# A nanobody against a Planktothrix DUF4384 protein, mutation by mutation

An aspartate on a β-strand marks this site on the DUF4384 domain-containing protein of Planktothrix agardhii, offering a binder both its backbone and its charge. The binder here was a 120-residue nanobody, and residues are numbered sequentially along each chain. Every structure, and every verdict on whether binding rose, fell or held, was computed rather than measured.

Target: MILITVTQNIFTRFNFKTLNSMTHPQLWNELKTKTTAKNKMGVVLAGNVGHLGMRHKTPNLYLDTVPINSDIWLKINLEQPGHLILLEREPSGVMCCICPSEYAPQFQVKPGETTLPQYPPSPYPVFTATEEGQEQMLAVITPDKPSLHWLEKSQQEALELDHQHLYELLTYVEGRSDSQVFYTEYQVVDVLKTV

Starting nanobody: EVQLVESGGGVVQPGGSLRLSCAASGFIVSYSMMSWVRQAPGKGPEWVSSILPTDGITLYADSVKGRFTISRDNSKNTLYLQMNSLRPEDTALYYCAKETIRGSSRPTYSSQGTLVTVSS

This is the structural model for those sequences.
Amino acid sequence: MILITVTQNIFTRFNFKTLNSMTHPQLWNELKTKTTAKNKMGVVLAGNVGHLGMRHKTPNLYLDTVPINSDIWLKINLEQPGHLILLEREPSGVMCCICPSEYAPQFQVKPGETTLPQYPPSPYPVFTATEEGQEQMLAVITPDKPSLHWLEKSQQEALELDHQHLYELLTYVEGRSDSQVFYTEYQVVDVLKTV
Amino acid sequence: EVQLVESGGGVVQPGGSLRLSCAASGFIVSYSMMSWVRQAPGKGPEWVSSILPTDGITLYADSVKGRFTISRDNSKNTLYLQMNSLRPEDTALYYCAKETIRGSSRPTYSSQGTLVTVSS
């Protein structure tokens, strides 16, 4: 029993030290490993609003590729209400909090399909895919309002995330058993360059 | 590189018609929210009309509803504004625009504008 106890204690302390010493990209990747469900989130071309076409009736019709400068919506599917923190990692490696922000000011969300940007009350009806490369998005959903002080700062203008923001979020998620984490990615391509 | 090149402006009598064109390059018009904006002499910009991506739902300012029609030709990657029953107050510089909307400040692309003058 002594060896098992020491091993578990070392693992716990190593895990805390590992998180605190991780780089900005490593913290992103660690959060990505917390994904709890697949196919709950993805992007579509904006404006697919239910003409009798079938392309946007199910979540599994999400795009893997998006032509550069196309306008898109992000779709997120929840079975239960919760508080949504949505993060984006741009092809450049810049990471931002998109919910809460001017794009999605209401981070308390209802069950069913949520569309981002939240227009209204956001003044923005779409996102534009402006940077060629891989886009990545992470959603963290919790039943209770997250106790992360930087969420208030992000509410007015999407916050560019640094190491401390990601560390605090990941620590918050690891301290709970009731978080849901969704992941999606898509490739932004310049179809005009390849011709 | 996103480029927008408009044409079709001119002088027309009240009650007349004009068709404005906006040829786009560097992106797919049907995958973009596209707008027409006008600026009358001595006034600020006024939104005229938009066409939404994909399904192409159209929106109009109250001042132009029933007289103006926004459309696009996807095979030509071109946006249009058909202006009928023109009035002197429609006199303005008209331009097409594409807003880029993403987490940080992004440019709005616009054409240089074409003058529409409605006078007897």

That aspartate, Asp71, began with hydrogen bonds to the backbone of the binder's Tyr31 and Met33 and a salt bridge to its Lys98. Binder residues 53–55 lay along the target's Ala46–Val49 stretch, while CDR3 paired with the backbone of target Thr128 and reached nearby glutamates. Each step was made on the best design so far, the parent, and compared with it.

## Pro53→His

Here Pro53→His was examined, and predicted binding was greatly diminished. The proline had rested against target Ala46, whereas the histidine variant could not be placed reliably. A larger, polar ring may not fit there, or the loop may need proline's rigidity.

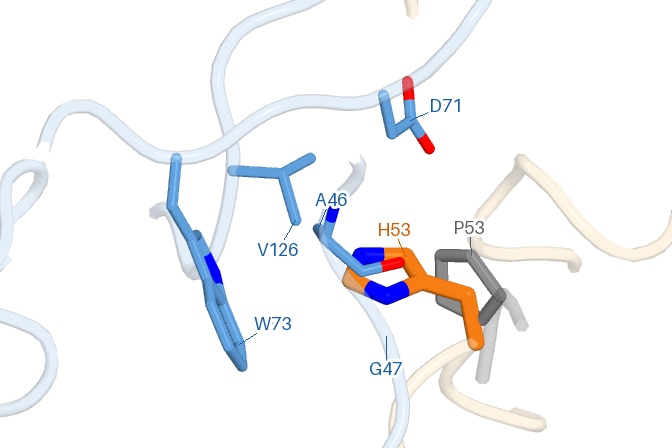
Pro53→His, with the old side chain gray, the new one orange, and target residues including Ala46, Asp71 and Trp73 blue. These views use one predicted model apiece and draw its polar contacts as dashes; the text follows the consensus of the predictions, so the two can differ.

## Asp55→Phe

After Asp55→Phe, modelled binding was reduced. The aspartate had touched target Gly47 and hydrogen-bonded to the Val49 backbone; phenylalanine lay against target Asn48 and Met54 instead. An aromatic ring probably suits this exposed backbone poorly.

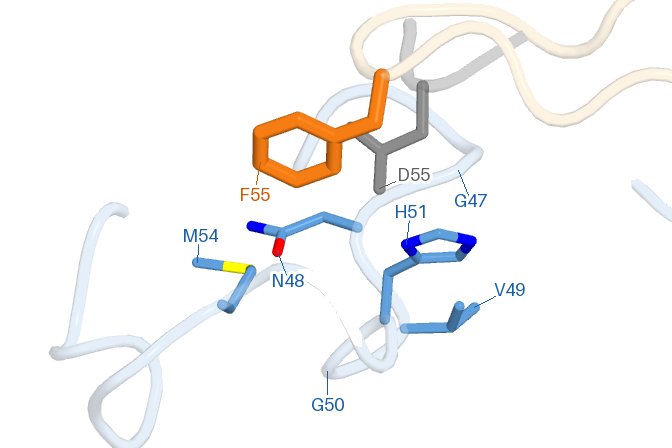
Asp55→Phe beside target Gly47, Asn48, Val49 and Met54.

## Thr54→Gly

The Thr54→Gly form was predicted to grip about as tightly as the parent, and was not kept. Threonine's hydrogen bond to the target's Ala46 backbone disappeared and glycine only grazed the loop, but binder Leu52 and Asp55 made new contacts there, perhaps compensating.

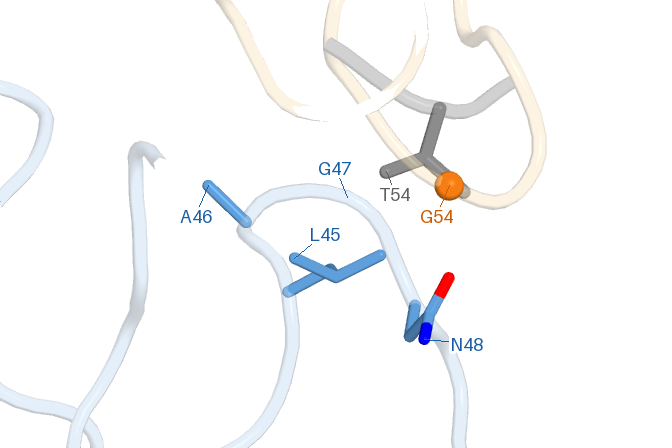
Thr54→Gly beside target Leu45, Ala46, Gly47 and Asn48.

## Tyr31→Leu + Met33→Leu + Thr54→Gly

Computed affinity following Tyr31→Leu + Met33→Leu + Thr54→Gly turned out essentially unchanged, so the parent stayed. Leu31 lost target Pro67 but kept Leu45 and Ser70, Leu33 still reached target Pro125, and Gly54 again made little contact. Both leucines preserved the backbone bonds to target Asp71, which may explain the tolerance.

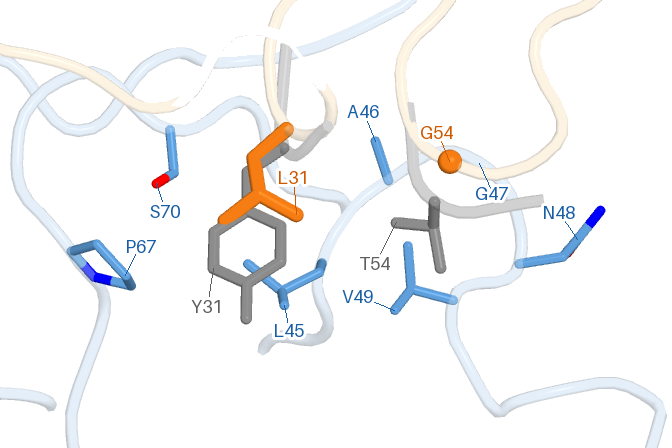
Tyr31→Leu and Thr54→Gly with target Leu45, Ala46, Pro67 and Ser70.

## Ser32→His

When Ser32→His was examined, predicted binding fell sharply. Serine had hydrogen-bonded to the backbone of target Asn69, and with histidine no dependable binding mode emerged. The likely reading is that a small hydroxyl fits where an imidazole cannot.

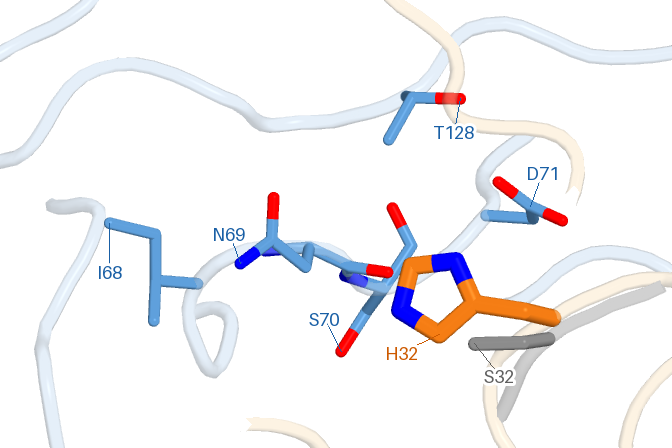
Ser32→His, laid onto the parent's pose, near target Asn69, Ser70 and Asp71.

## Gly103→Pro

After Gly103→Pro, modelled binding improved, and this variant became the parent. Glycine had offered a backbone hydrogen bond to the target's Tyr103. Proline instead packed against that tyrosine and target Cys96 and Ile98, so covering this hydrophobic patch plausibly helped. Alongside it, binder Arg102 gained bonds to target Thr130 and Glu131, and binder Ser104 to target Glu90.

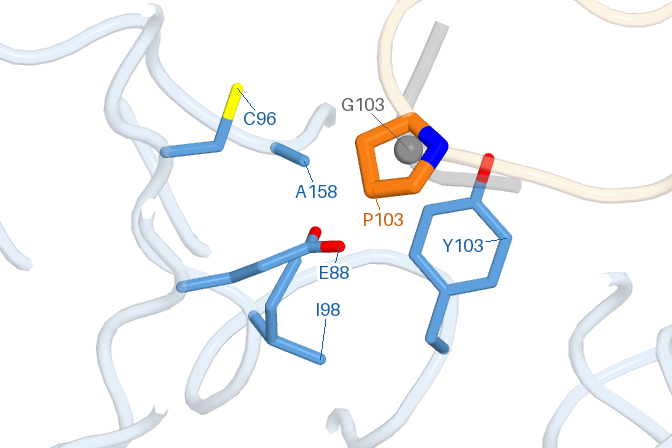
Gly103→Pro with target Cys96, Ile98 and Tyr103.

## Val29→Phe + Ser30→Glu + Met33→Ala

The Val29→Phe + Ser30→Glu + Met33→Ala form was predicted to grip less tightly. Binder positions 29 and 30 made no lasting contact before or after. Ala33 kept the backbone bond to target Asp71 but fell short of Pro125, a plausible cause that this combination did not isolate.

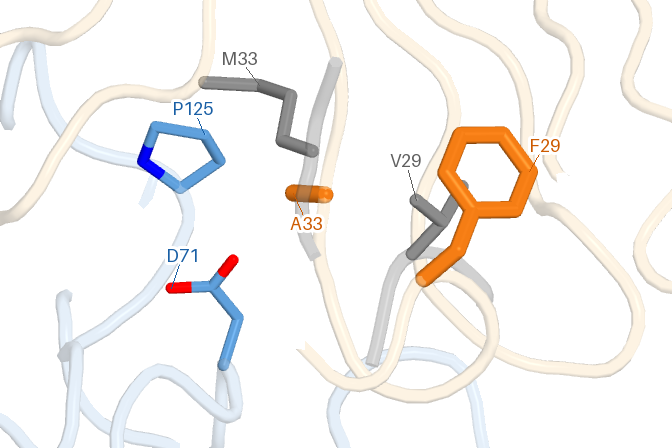
Met33→Ala and Val29→Phe with target Asp71 and Pro125.

## Tyr31→Met + Pro53→Val

Computed affinity following Tyr31→Met + Pro53→Val turned out much lower. The tyrosine had covered target Leu45, Pro67 and Ser70, and the proline had met Ala46 and Asp71. The variant's placement was too uncertain to show which mutation mattered.

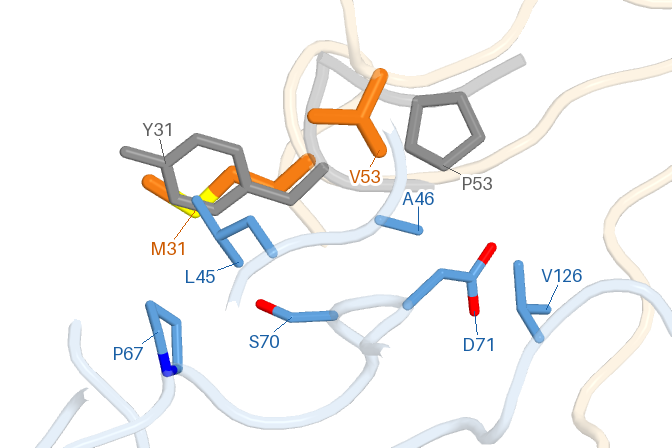
Tyr31→Met and Pro53→Val with target Leu45, Ala46, Pro67 and Asp71.

## Pro53→Gln + Asp55→Val

Here Pro53→Gln + Asp55→Val was examined, and expected binding dropped steeply. The parent's residues had held the target's Ala46–Val49 stretch through packing and hydrogen bonds; the variant gave no trustworthy complex. Losing Pro53 was again suspect, though Val55 may have contributed.

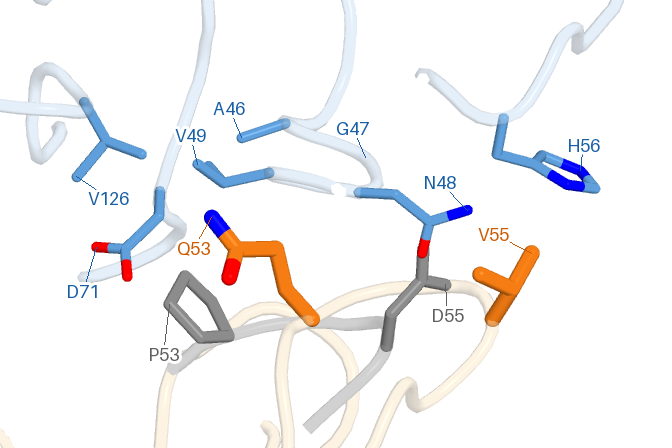
Pro53→Gln and Asp55→Val with target Ala46, Gly47 and Val49.

## Val29→Phe + Thr54→Asn + Pro103→Ala

After Val29→Phe + Thr54→Asn + Pro103→Ala, modelled binding improved, and all three were carried forward. Phe29 stayed off the interface, Asn54 only brushed target Leu45, and Ala103 kept just Cys96 of the target's hydrophobic patch. Binder Asp55 also let go of its loop.

These local changes do not explain the gain. The binder may have settled differently, since its Ile28 now touched target Val191, and its Met33 and Leu52 reached target Val126.

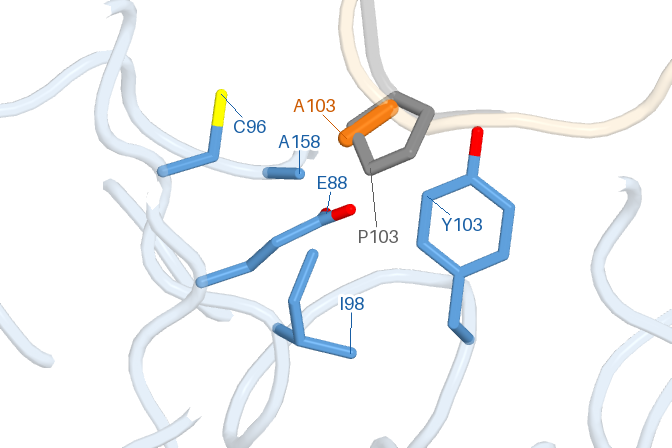
Pro103→Ala with target Cys96, Ile98 and Tyr103.

## Glu99→Tyr + Thr100→Val

The Glu99→Tyr + Thr100→Val form was predicted to grip more tightly and became the parent. The contacts hardly changed: residue 99 skimmed target Asp71 and Thr128, and residue 100 sat on target Thr128 and Thr130. Removing a negative charge near Asp71 could have eased repulsion, and valine may suit the threonines' methyl groups, but neither mutation was tested alone.

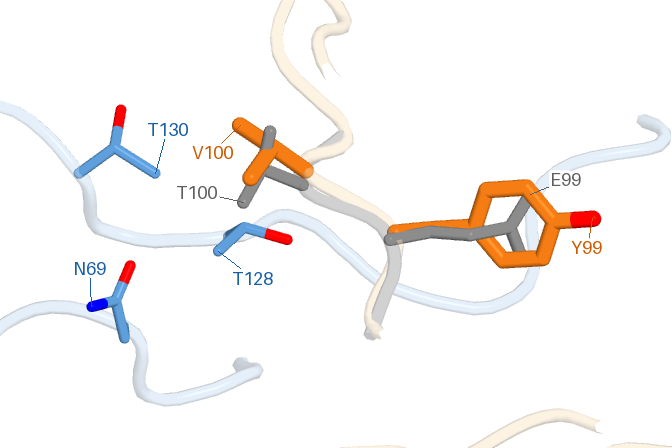
Glu99→Tyr and Thr100→Val with target Asn69, Thr128 and Thr130.

## Tyr31→Phe + Asn54→Gly + Val100→Thr

Computed affinity following Tyr31→Phe + Asn54→Gly + Val100→Thr turned out about the same, leaving the parent in place. Phe31 kept tyrosine's contacts and added target Val49, suggesting the hydroxyl was dispensable. Gly54 made little contact, though its neighbour Asp55 regained target Gly47, while Thr100 lost target Thr128. Gains and losses may have cancelled.

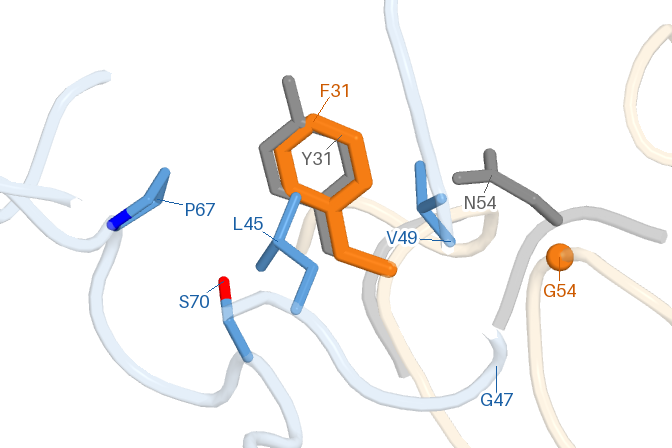
Tyr31→Phe and Asn54→Gly with target Leu45, Gly47, Val49 and Pro67.

## Val100→Tyr + Arg102→His

When Val100→Tyr + Arg102→His was examined, predicted binding was diminished. Arginine's salt bridges to target Glu90 and Glu131 gave way to histidine's hydrogen bonds with Glu88 and Glu90, probably a poorer match for so acidic a surface. Tyr100 exchanged target Thr128 for Asn69, and binder Ser32 lost its bond to that asparagine, so either mutation could have been responsible.

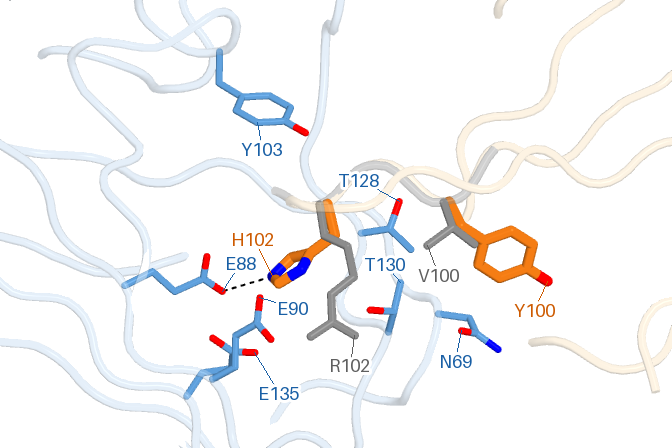
Val100→Tyr and Arg102→His with target Asn69, Glu88, Glu90 and Thr130.

## Met33→Ile

After Met33→Ile, modelled binding was greatly reduced. Isoleucine stayed on target Asp71 but lost Pro125 and Val126. Binder Leu59 also came off target Pro125, and binder Pro53 off target Leu45. Since leucine had reached Pro125 and been tolerated, isoleucine's branching next to the backbone was probably the difficulty.

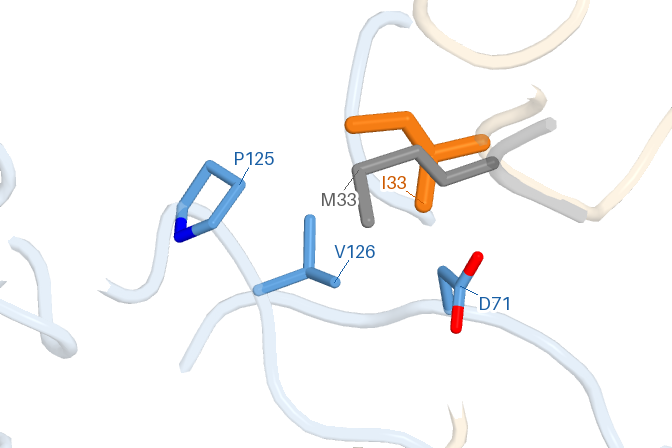
Met33→Ile with target Asp71, Pro125 and Val126.

## Pro53→Val + Tyr99→Asp + Arg106→Tyr

The Pro53→Val + Tyr99→Asp + Arg106→Tyr form was predicted to grip far less tightly. Val53 still met target Leu45 and Ala46, but Asp99 brought a like charge close to target Asp71, and Tyr106 gave up arginine's bonds to target Glu102 and Tyr103. The binder shifted, lifting its Val100 off the target's threonines. Both charge changes looked unfavorable, though their effects could not be separated from losing the proline.

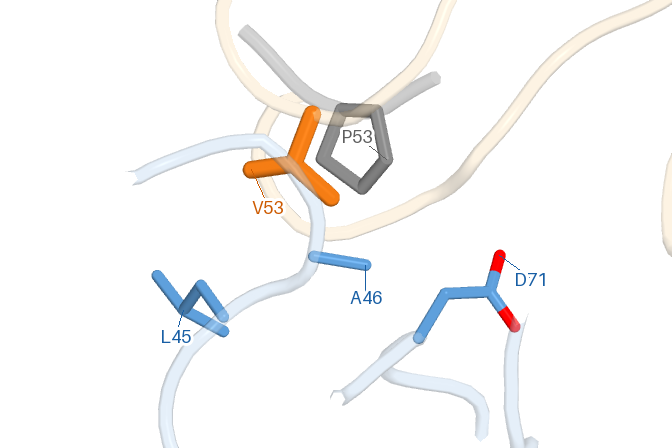
Pro53→Val with target Leu45, Ala46 and Asp71.

## Asn54→Val + Lys98→Thr + Arg106→Met

Computed affinity following Asn54→Val + Lys98→Thr + Arg106→Met turned out much lower. Val54 gained packing along target Leu45–Asn48, but Thr98 and Met106 made no lasting contact, forfeiting the salt bridges to target Asp71 and Glu102. Binder Ile101 also lost its backbone pairing with target Thr128. The extra packing apparently could not make up for a loosened CDR3.

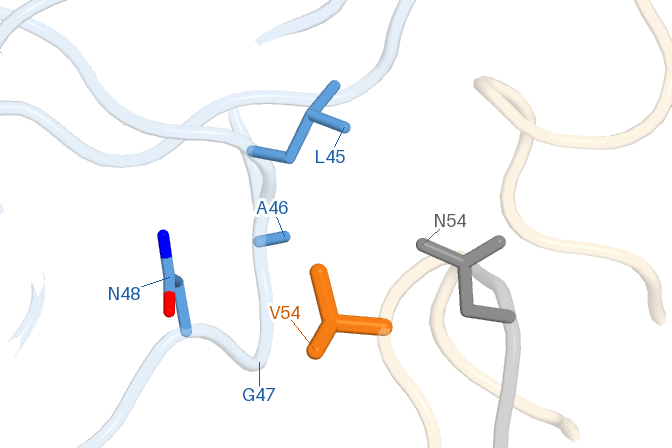
Asn54→Val with target Leu45, Ala46, Gly47 and Asn48.

## Ser32→Ile + Asp55→Lys + Ile101→Val

Here Ser32→Ile + Asp55→Lys + Ile101→Val was examined, and expected binding was greatly diminished. Ile32 could not make serine's hydrogen bond to target Asn69, and residue 55 was out of steady contact either way. Ile101 had spanned target Tyr103, Tyr124 and Val126, whereas valine reached only Tyr124 and lost the backbone bonds to Thr128. The binder moved on the target, with positions 32 and 101 the likelier causes.

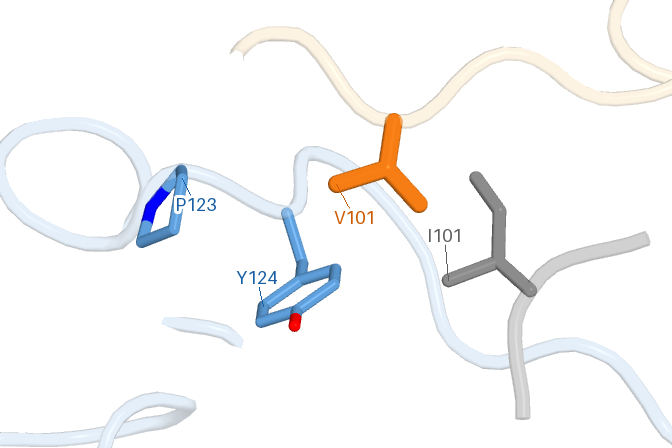
Ile101→Val, with the parent laid onto the new pose, near target Pro123 and Tyr124.

## The best design

The highest-ranked design combined Val29→Phe + Thr54→Asn + Glu99→Tyr + Thr100→Val + Gly103→Ala. It was predicted to bind far better than the start, with a confidently modelled interface.

Its sequence: EVQLVESGGGVVQPGGSLRLSCAASGFIFSYSMMSWVRQAPGKGPEWVSSILPNDGITLYADSVKGRFTISRDNSKNTLYLQMNSLRPEDTALYYCAKYVIRASSRPTYSSQGTLVTVSS

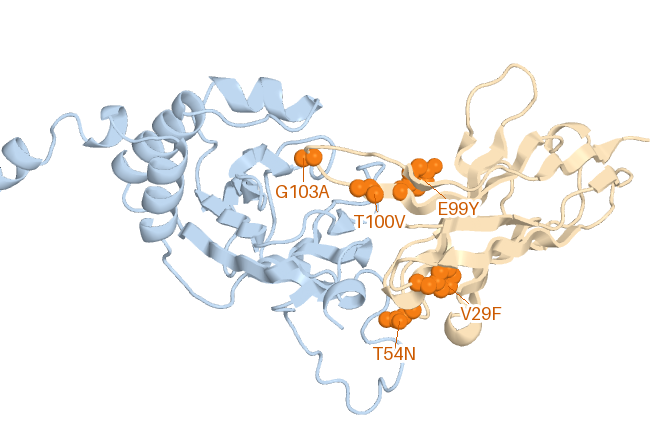
The whole final complex, with the target pale blue, the binder pale orange, and side chains that differ from the start as orange spheres.

## What this target wants

Around target Asp71, the predictions favor a binder with a small hydrogen-bonding serine at 32, lysine at 98 and no negative charge at 99. Position 33 needs to reach target Pro125, as methionine and leucine did, and proline belongs at 53, since every variant replacing it ranked far lower.

Along CDR3, they favor a compact residue at 100, isoleucine at 101 with its backbone paired to target Thr128, and a small nonpolar residue at 103 against target Cys96. Arginines at 102 and 106 suit the target's glutamates. Most of this CDR3 evidence came from combined mutations.

There is more latitude at binder position 31, which accepted tyrosine, phenylalanine or leucine, and at 54, which accepted threonine, asparagine or glycine. The predictions argue against bulk at 32, isoleucine at 33, phenylalanine at 55, and removing the positive charges that face this acidic site.